Changing a nanobody against a DUF3775 protein

The target is a DUF3775 domain-containing protein from Phyllobacteriaceae.

Target sequence: MANPPIDQAGTDFGGLTVALEKVCFIIFKARSFDAKYPAPVRDPASNPTDDGDLSVLADYPDDPEWAEMTSLISALNVDEQADLIALMWLGRGEYTAEDWDTVREEAARSRNEQTARYLCGTPLLADHLSNGLSELDLSCEEYELAHL

Starting nanobody, numbered sequentially like the target: QVQLVESGGGLVQAGGSLRLSCAASGRTPIIFSMGWFRQAPGKEREIVGAIHWDLGVTYYADSVRGRVTISRDYAQNTVYLQMNSLKPEDTAVYYCAASRNLDVEFMPRPDRYQYWGQGTQVTVSS

In silico complex, binder last:
């Protein structure tokens, strides 16, 4: 599988529409944000009165990293946003690289004006995106070396 | 495409418990929130509770808070509604519903749900 910046739209396992450098930049911003606001892991069998769940996904309008992340994601085109959603879903471990075309198709169908809030509000976004890249045999290693 | 089948309804004495199940089959959407709604005769359909499948966030209506619990079984693609301390006013047809909306602020509005089961009757006798 090739590991280059994506300069053409593609539907194969190596074909991200979003440039790898953009994904890696988002990953590093999201890691910084996640360190400030460690995400609670919801147990589906949790007590019904654990309703602070909605506040976990609330906006952080006064946080400069939150604002930067939401702006970056909102500035991506529709296909790039769908790729980010699909990468996150892939990286959560419920799907495999063989499912990529299906996951990307569902992400495109699900994408809407709330996508930036959804992604930024997702616990462990950076880990999920990084794992999703790894499932596609991509990584941010070359990005990190180029930006030391 | 997604088919939802409820089971577990029936007749129960006040103060009793029931566990409803909703099995999802067919081509299931990847992003998926599931909810339980109910409709008593002559009333509008109302939310009981919901769970965001991929985030694990739960919501419960005030009328049932503390008495119900929503959970899921990932391996069987099934959502459960455990209802305890049942009251006669809980008598209704209970519907399983599923939503593809990304936002977690999907309110207790039926128009935010694209897939619906056929319903299962719950009757609580006094």

All structures and binding outcomes here are computed predictions, not measurements.

Round 1. In the binder's CDR3, D103 grazes target Q114 and V104 rests against target L57. Is binding impaired by D103N+V104P? Result: Yes, severely, in the prediction. No reliable pose emerges. The lost charge or proline's backbone constraint could be responsible, and the starting design remains the current lead.

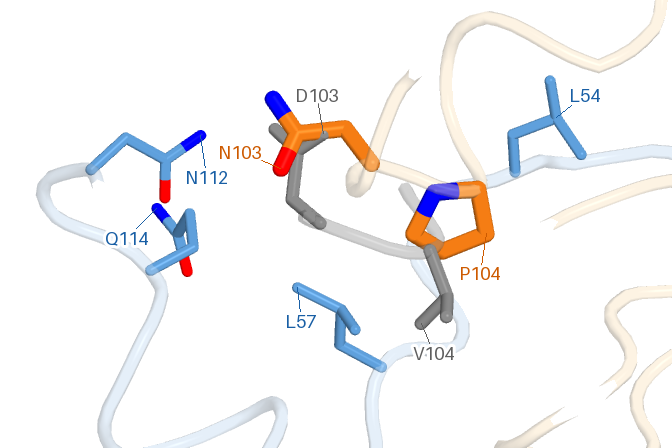
D103N+V104P near target L57 and Q114, with old side chains gray, new ones orange and target residues blue. Each close-up shows one of several predicted models, with close polar atoms joined by dashes; a bond that most other predictions lack is treated as absent in the text.

Round 2. Binder D54, in CDR2, forms a salt bridge with target R92 and a hydrogen bond with target Y118; CDR1's R27 has no stable contact. Should we expect improvement from R27F+D54R? Result: No, expect a steep decline. The complex cannot be modelled convincingly, plausibly because R54 sets a positive charge against R92.

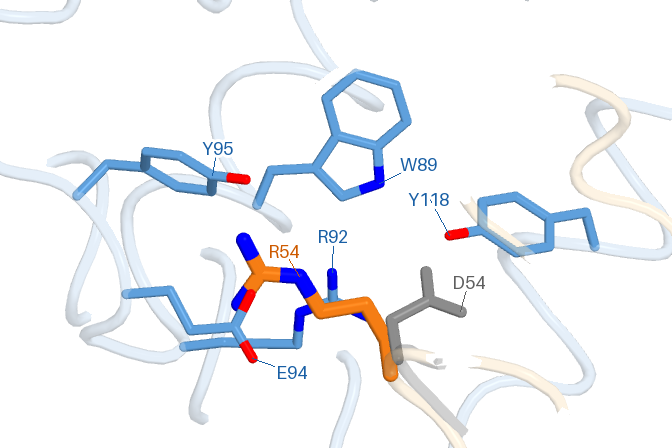
D54R overlaid on the lead's pose, near target R92 and Y118.

Round 3. Binder V57, in CDR2, only brushes target L54 and L57, while R27 has no steady partner. Does R27K+V57W leave affinity intact? Result: Yes, predicted affinity is about the same. The pose shifts, and W57 packs against target V56 and hydrogen-bonds to its backbone. There seems to be room for bulk here, but neither change is kept.

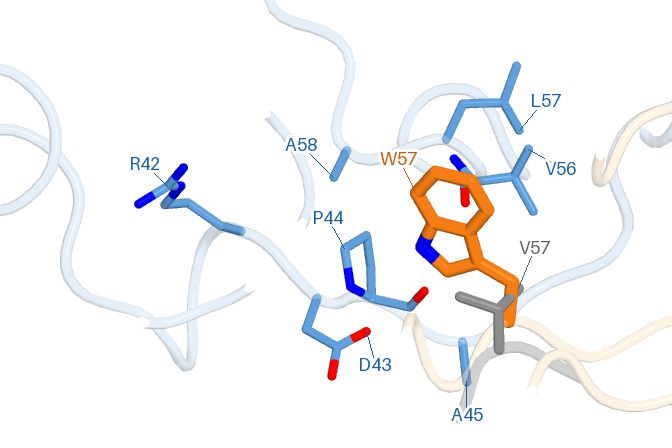
V57W near target V56 and L57.

Round 4. Binder I30, in CDR1, lies against target W89, Y95 and E106; CDR3's D111 makes no lasting contact. How should I30R+D111E compare with the current lead? Result: Likely much improved, and it becomes the lead. In a shifted pose, R30 keeps the W89 and E106 packing, forms a salt bridge with target E94, and hydrogen-bonds to Y95 and, through the backbone, E106. Arginine's long stem and charged tip probably suit this aromatic and acidic patch, despite target R92 nearby. E111 still has no partner, though its contribution is not isolated.

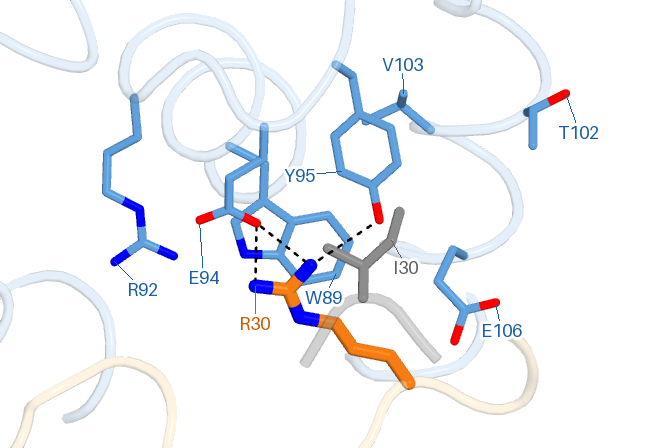
I30R among target W89, E94, Y95 and E106.

Round 5. Binder D54 holds target R92 and Y118, and D103 now hydrogen-bonds to target N112 and leans on Q114. What would you expect from D54I+D103H? Result: Expect much weaker binding. No credible pose is found. Isoleucine can make neither of D54's polar bonds, and histidine may fit poorly beside N112.

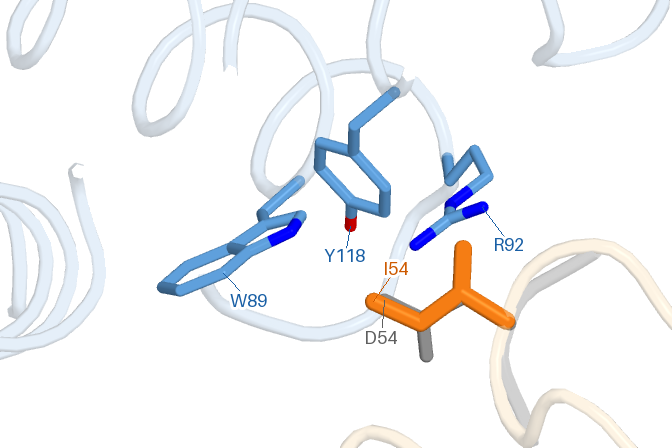
D54I overlaid on the lead's pose, near target R92 and Y118.

Round 6. Binder V57 touches target V56, and CDR3's E105 forms a salt bridge with target R117. Is binding impaired by V57A+E105D? Result: No, it is predicted to be preserved. Both contacts survive, and binder Y59 picks up target L54, although D105 sits near the like-charged target D53. The lead stays as it is.

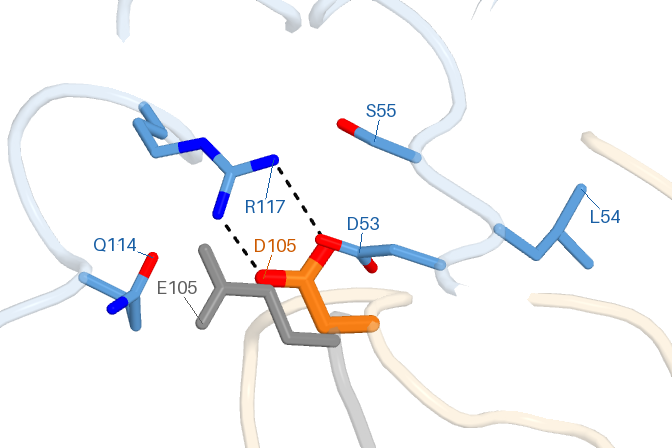
E105D near target D53 and R117.

Round 7. Binder W53, in CDR2, has no steady contact, while E105 pairs with target R117. If we introduced W53L+E105D, should the binder improve? Result: Yes, improvement is expected, and both changes carry forward. D105 keeps the salt bridge and L53 gains no partner, so the contacts do not explain the gain. E105D brought no net benefit alongside V57A, which hints at a role for W53L without establishing one.

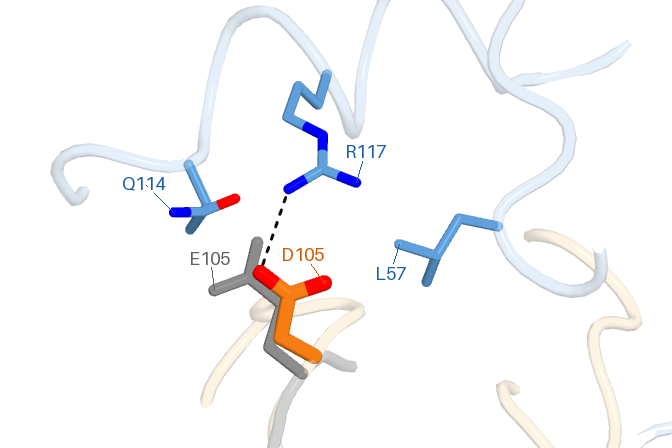
E105D near target Q114 and R117.

Round 8. Binder V57 now just skims target V56, and D105 pairs with target R117. Does V57S+D105E leave affinity intact? Result: No, predicted affinity drops sharply, with no dependable pose. This is puzzling, since earlier leads carried E105 and position 57 accepted alanine and tryptophan. Polar serine, or glutamate in this new background, may be the trouble.

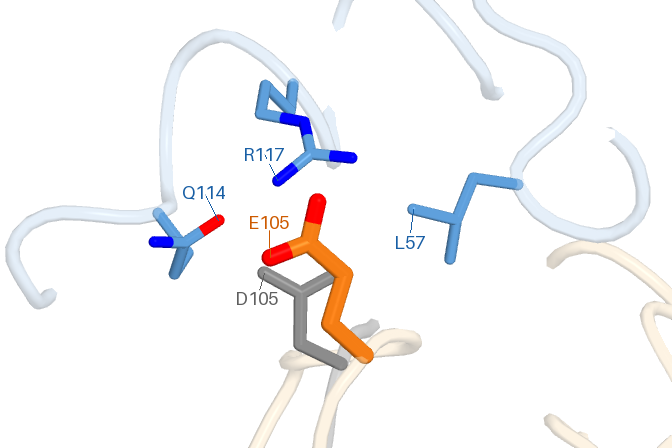
D105E overlaid on the lead's pose, near target R117.

Round 9. Binder R30 engages target W89, E94 and E106, while D103 meets target N112 and Q114. How should R30D+D103L compare with the lead? Result: Likely far weaker. The prediction settles on no clear pose. Aspartate would face two acidic target residues, and leucine cannot supply the side-chain hydrogen bond, so either could hurt.

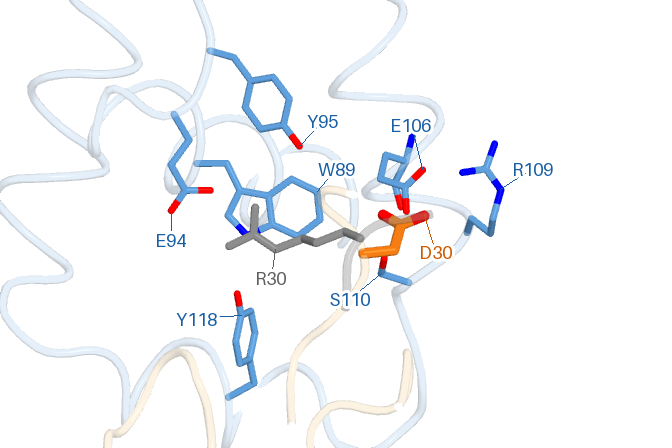
R30D overlaid on the lead's pose, near target E94 and E106.

Round 10. Binder L102, in CDR3, nestles against target S110, N112, Q114 and Y118, and D105 pairs with target R117. What would you expect from L102R+D105T? Result: Expect far weaker binding, with the pose unresolved. Arginine probably forces charge into a snug packing site, while threonine gives up the salt bridge.

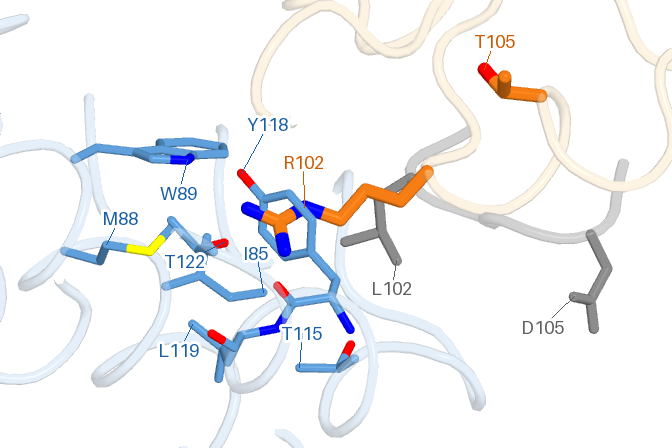
L102R+D105T overlaid on the lead's pose, with target I85, W89 and Y118.

Round 11. Binder R30 and D54 form salt bridges with target E94 and R92, respectively. Is binding impaired by R30K+D54N? Result: Yes, the predicted loss is large, and no trustworthy pose remains. Both changes look mild, but asparagine lacks the charge to pair with R92, and lysine offers fewer hydrogen-bond donors than arginine.

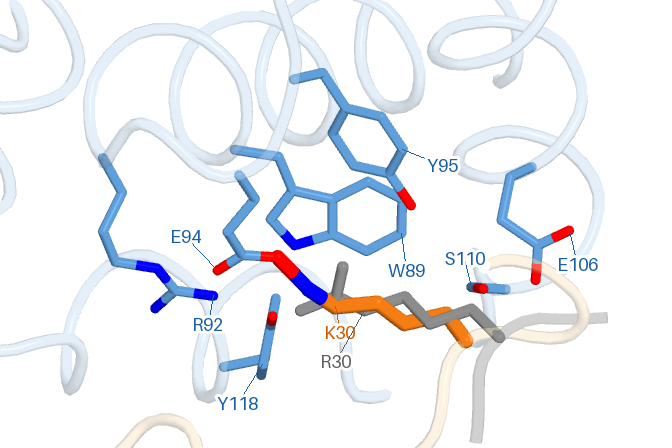
R30K near target W89, E94 and E106.

Round 12. Binder R30 packs against target W89 and E106 and pairs with E94; V104 touches target L57. Should we expect improvement from R30Q+V104L? Result: No, expect a decline. Q30 retains the packing and hydrogen-bonds to E94 and Y95, but the salt bridge is gone. The pose shifts, with L104 meeting target Q114, R117 and Y118, while binder D54 and D103 lose their packing on R92 and Q114. The new contacts apparently fail to repay these losses.

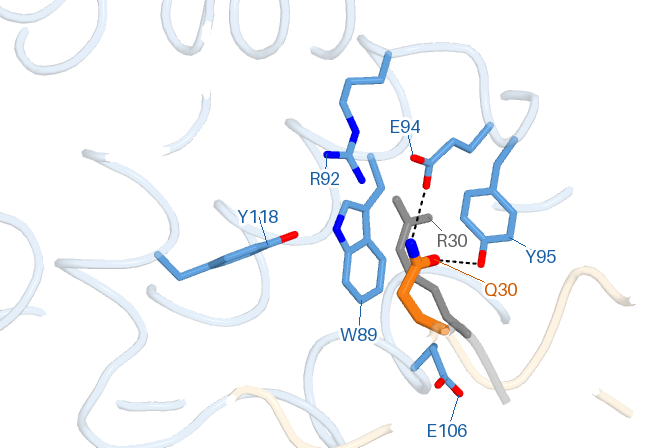
R30Q near target W89, E94 and Y95.

Round 13. Binder T58, in CDR2, has no regular partner, and D105 pairs with target R117. Does T58R+D105Q leave affinity intact? Result: No, predicted affinity falls steeply, and the pose is uncertain. As with threonine, a neutral residue at 105 forfeits the salt bridge, though the bulky R58 may also interfere.

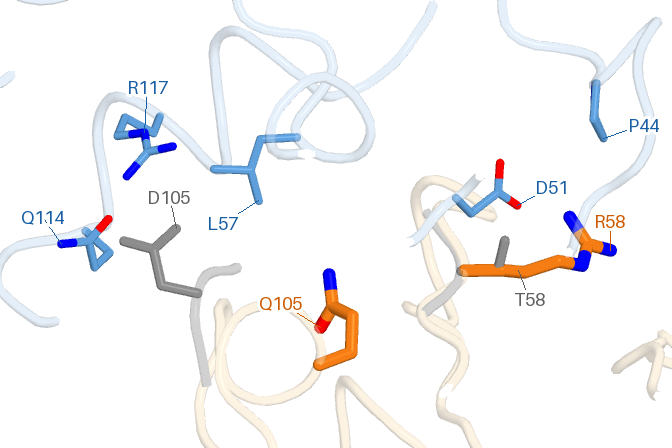
T58R+D105Q overlaid on the lead's pose, near target P44, D51 and R117.

Round 14. Binder R30 contacts target W89, E94 and E106, while D54 contacts target R92 and Y118. How should R30H+D54Y compare with the lead? Result: Likely severely impaired. No convincing complex forms, probably because two largely neutral rings replace both salt-bridging side chains.

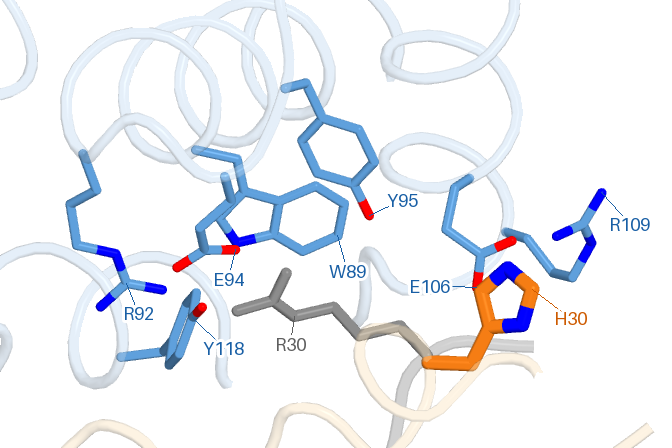
R30H overlaid on the lead's pose, near target W89, E94 and E106.

Round 15. Binder S33, in CDR1, has no stable contact, and CDR2's L55 lies across target Y118, G121 and T122. What would you expect from S33A+L55V? Result: Expect stronger binding, and this becomes the lead. V55 touches only G121 and A33 gains no partner, so added contact is not the explanation. Either change might help the loops settle into place.

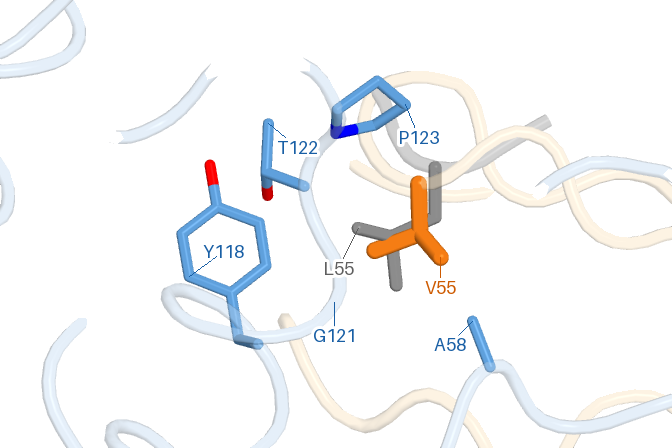
L55V near target Y118, G121 and T122.

Round 16. Binder P29, in CDR1, grazes target E106, while CDR3's S99 has no lasting contact. Is binding impaired by P29V+S99N? Result: Yes, heavily, according to the prediction. Neither new residue holds on to the target, although binder V104 gains contacts with target Q114, R117 and Y118. The contacts leave the drop unexplained; the original residues may support loop shape.

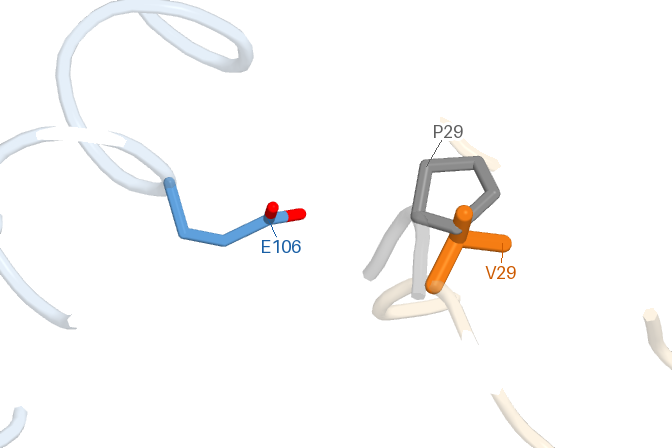
P29V near target E106.

Round 17. Binder D54 bonds to target R92 and Y118, and L102 fits against target S110, N112, Q114 and Y118. If we introduced D54G+L102I, should the binder improve? Result: No, expect a large decline, without a reliable pose. Glycine removes D54's side-chain bonds, and isoleucine's earlier branching may also disturb the fit.

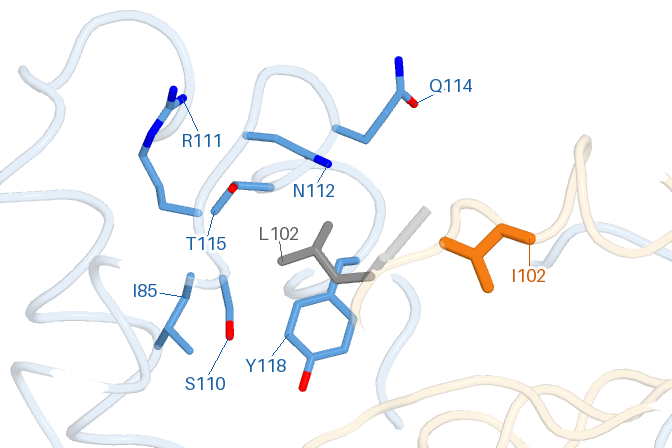
L102I overlaid on the lead's pose, near target S110, Q114 and Y118.

The best design is the round 15 lead, carrying I30R+S33A+W53L+L55V+E105D+D111E. It has a confidently modelled interface and is predicted to bind far better than the start.

Final sequence: QVQLVESGGGLVQAGGSLRLSCAASGRTPRIFAMGWFRQAPGKEREIVGAIHLDVGVTYYADSVRGRVTISRDYAQNTVYLQMNSLKPEDTAVYYCAASRNLDVDFMPRPERYQYWGQGTQVTVSS

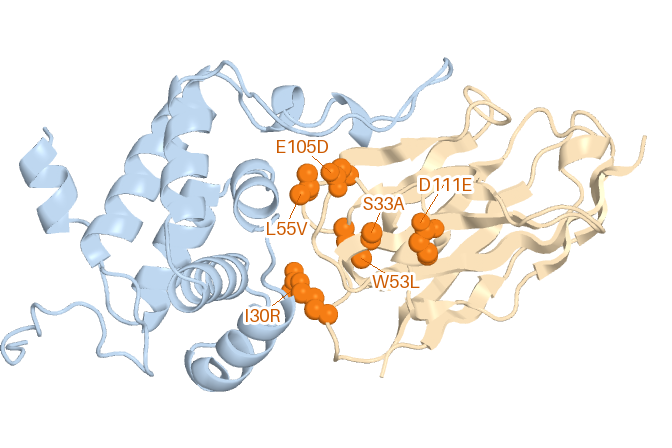
The final complex, with the target pale blue, the binder pale orange and changed side chains as orange spheres.

The predictions favor three charged anchors on the binder: arginine at 30 for target E94 and the W89 and E106 surface, aspartate at 54 for target R92 and Y118, and an acid at 105, aspartate in the best design, for target R117.

Around these, they favor nonpolar packing: binder F32, H52 and L102 against target Y118, valine at 55 against target G121, and valines at 57 and 104 against target L57. Binder D103 adds a hydrogen bond to target N112.

They disfavor neutralizing or reversing the anchors, and replacing L102, D103 or V104. Disturbing P29 and S99 also looks risky despite their scant contact. Because every change came in a pair, these preferences are inferences, best supported at positions 30, 54 and 105.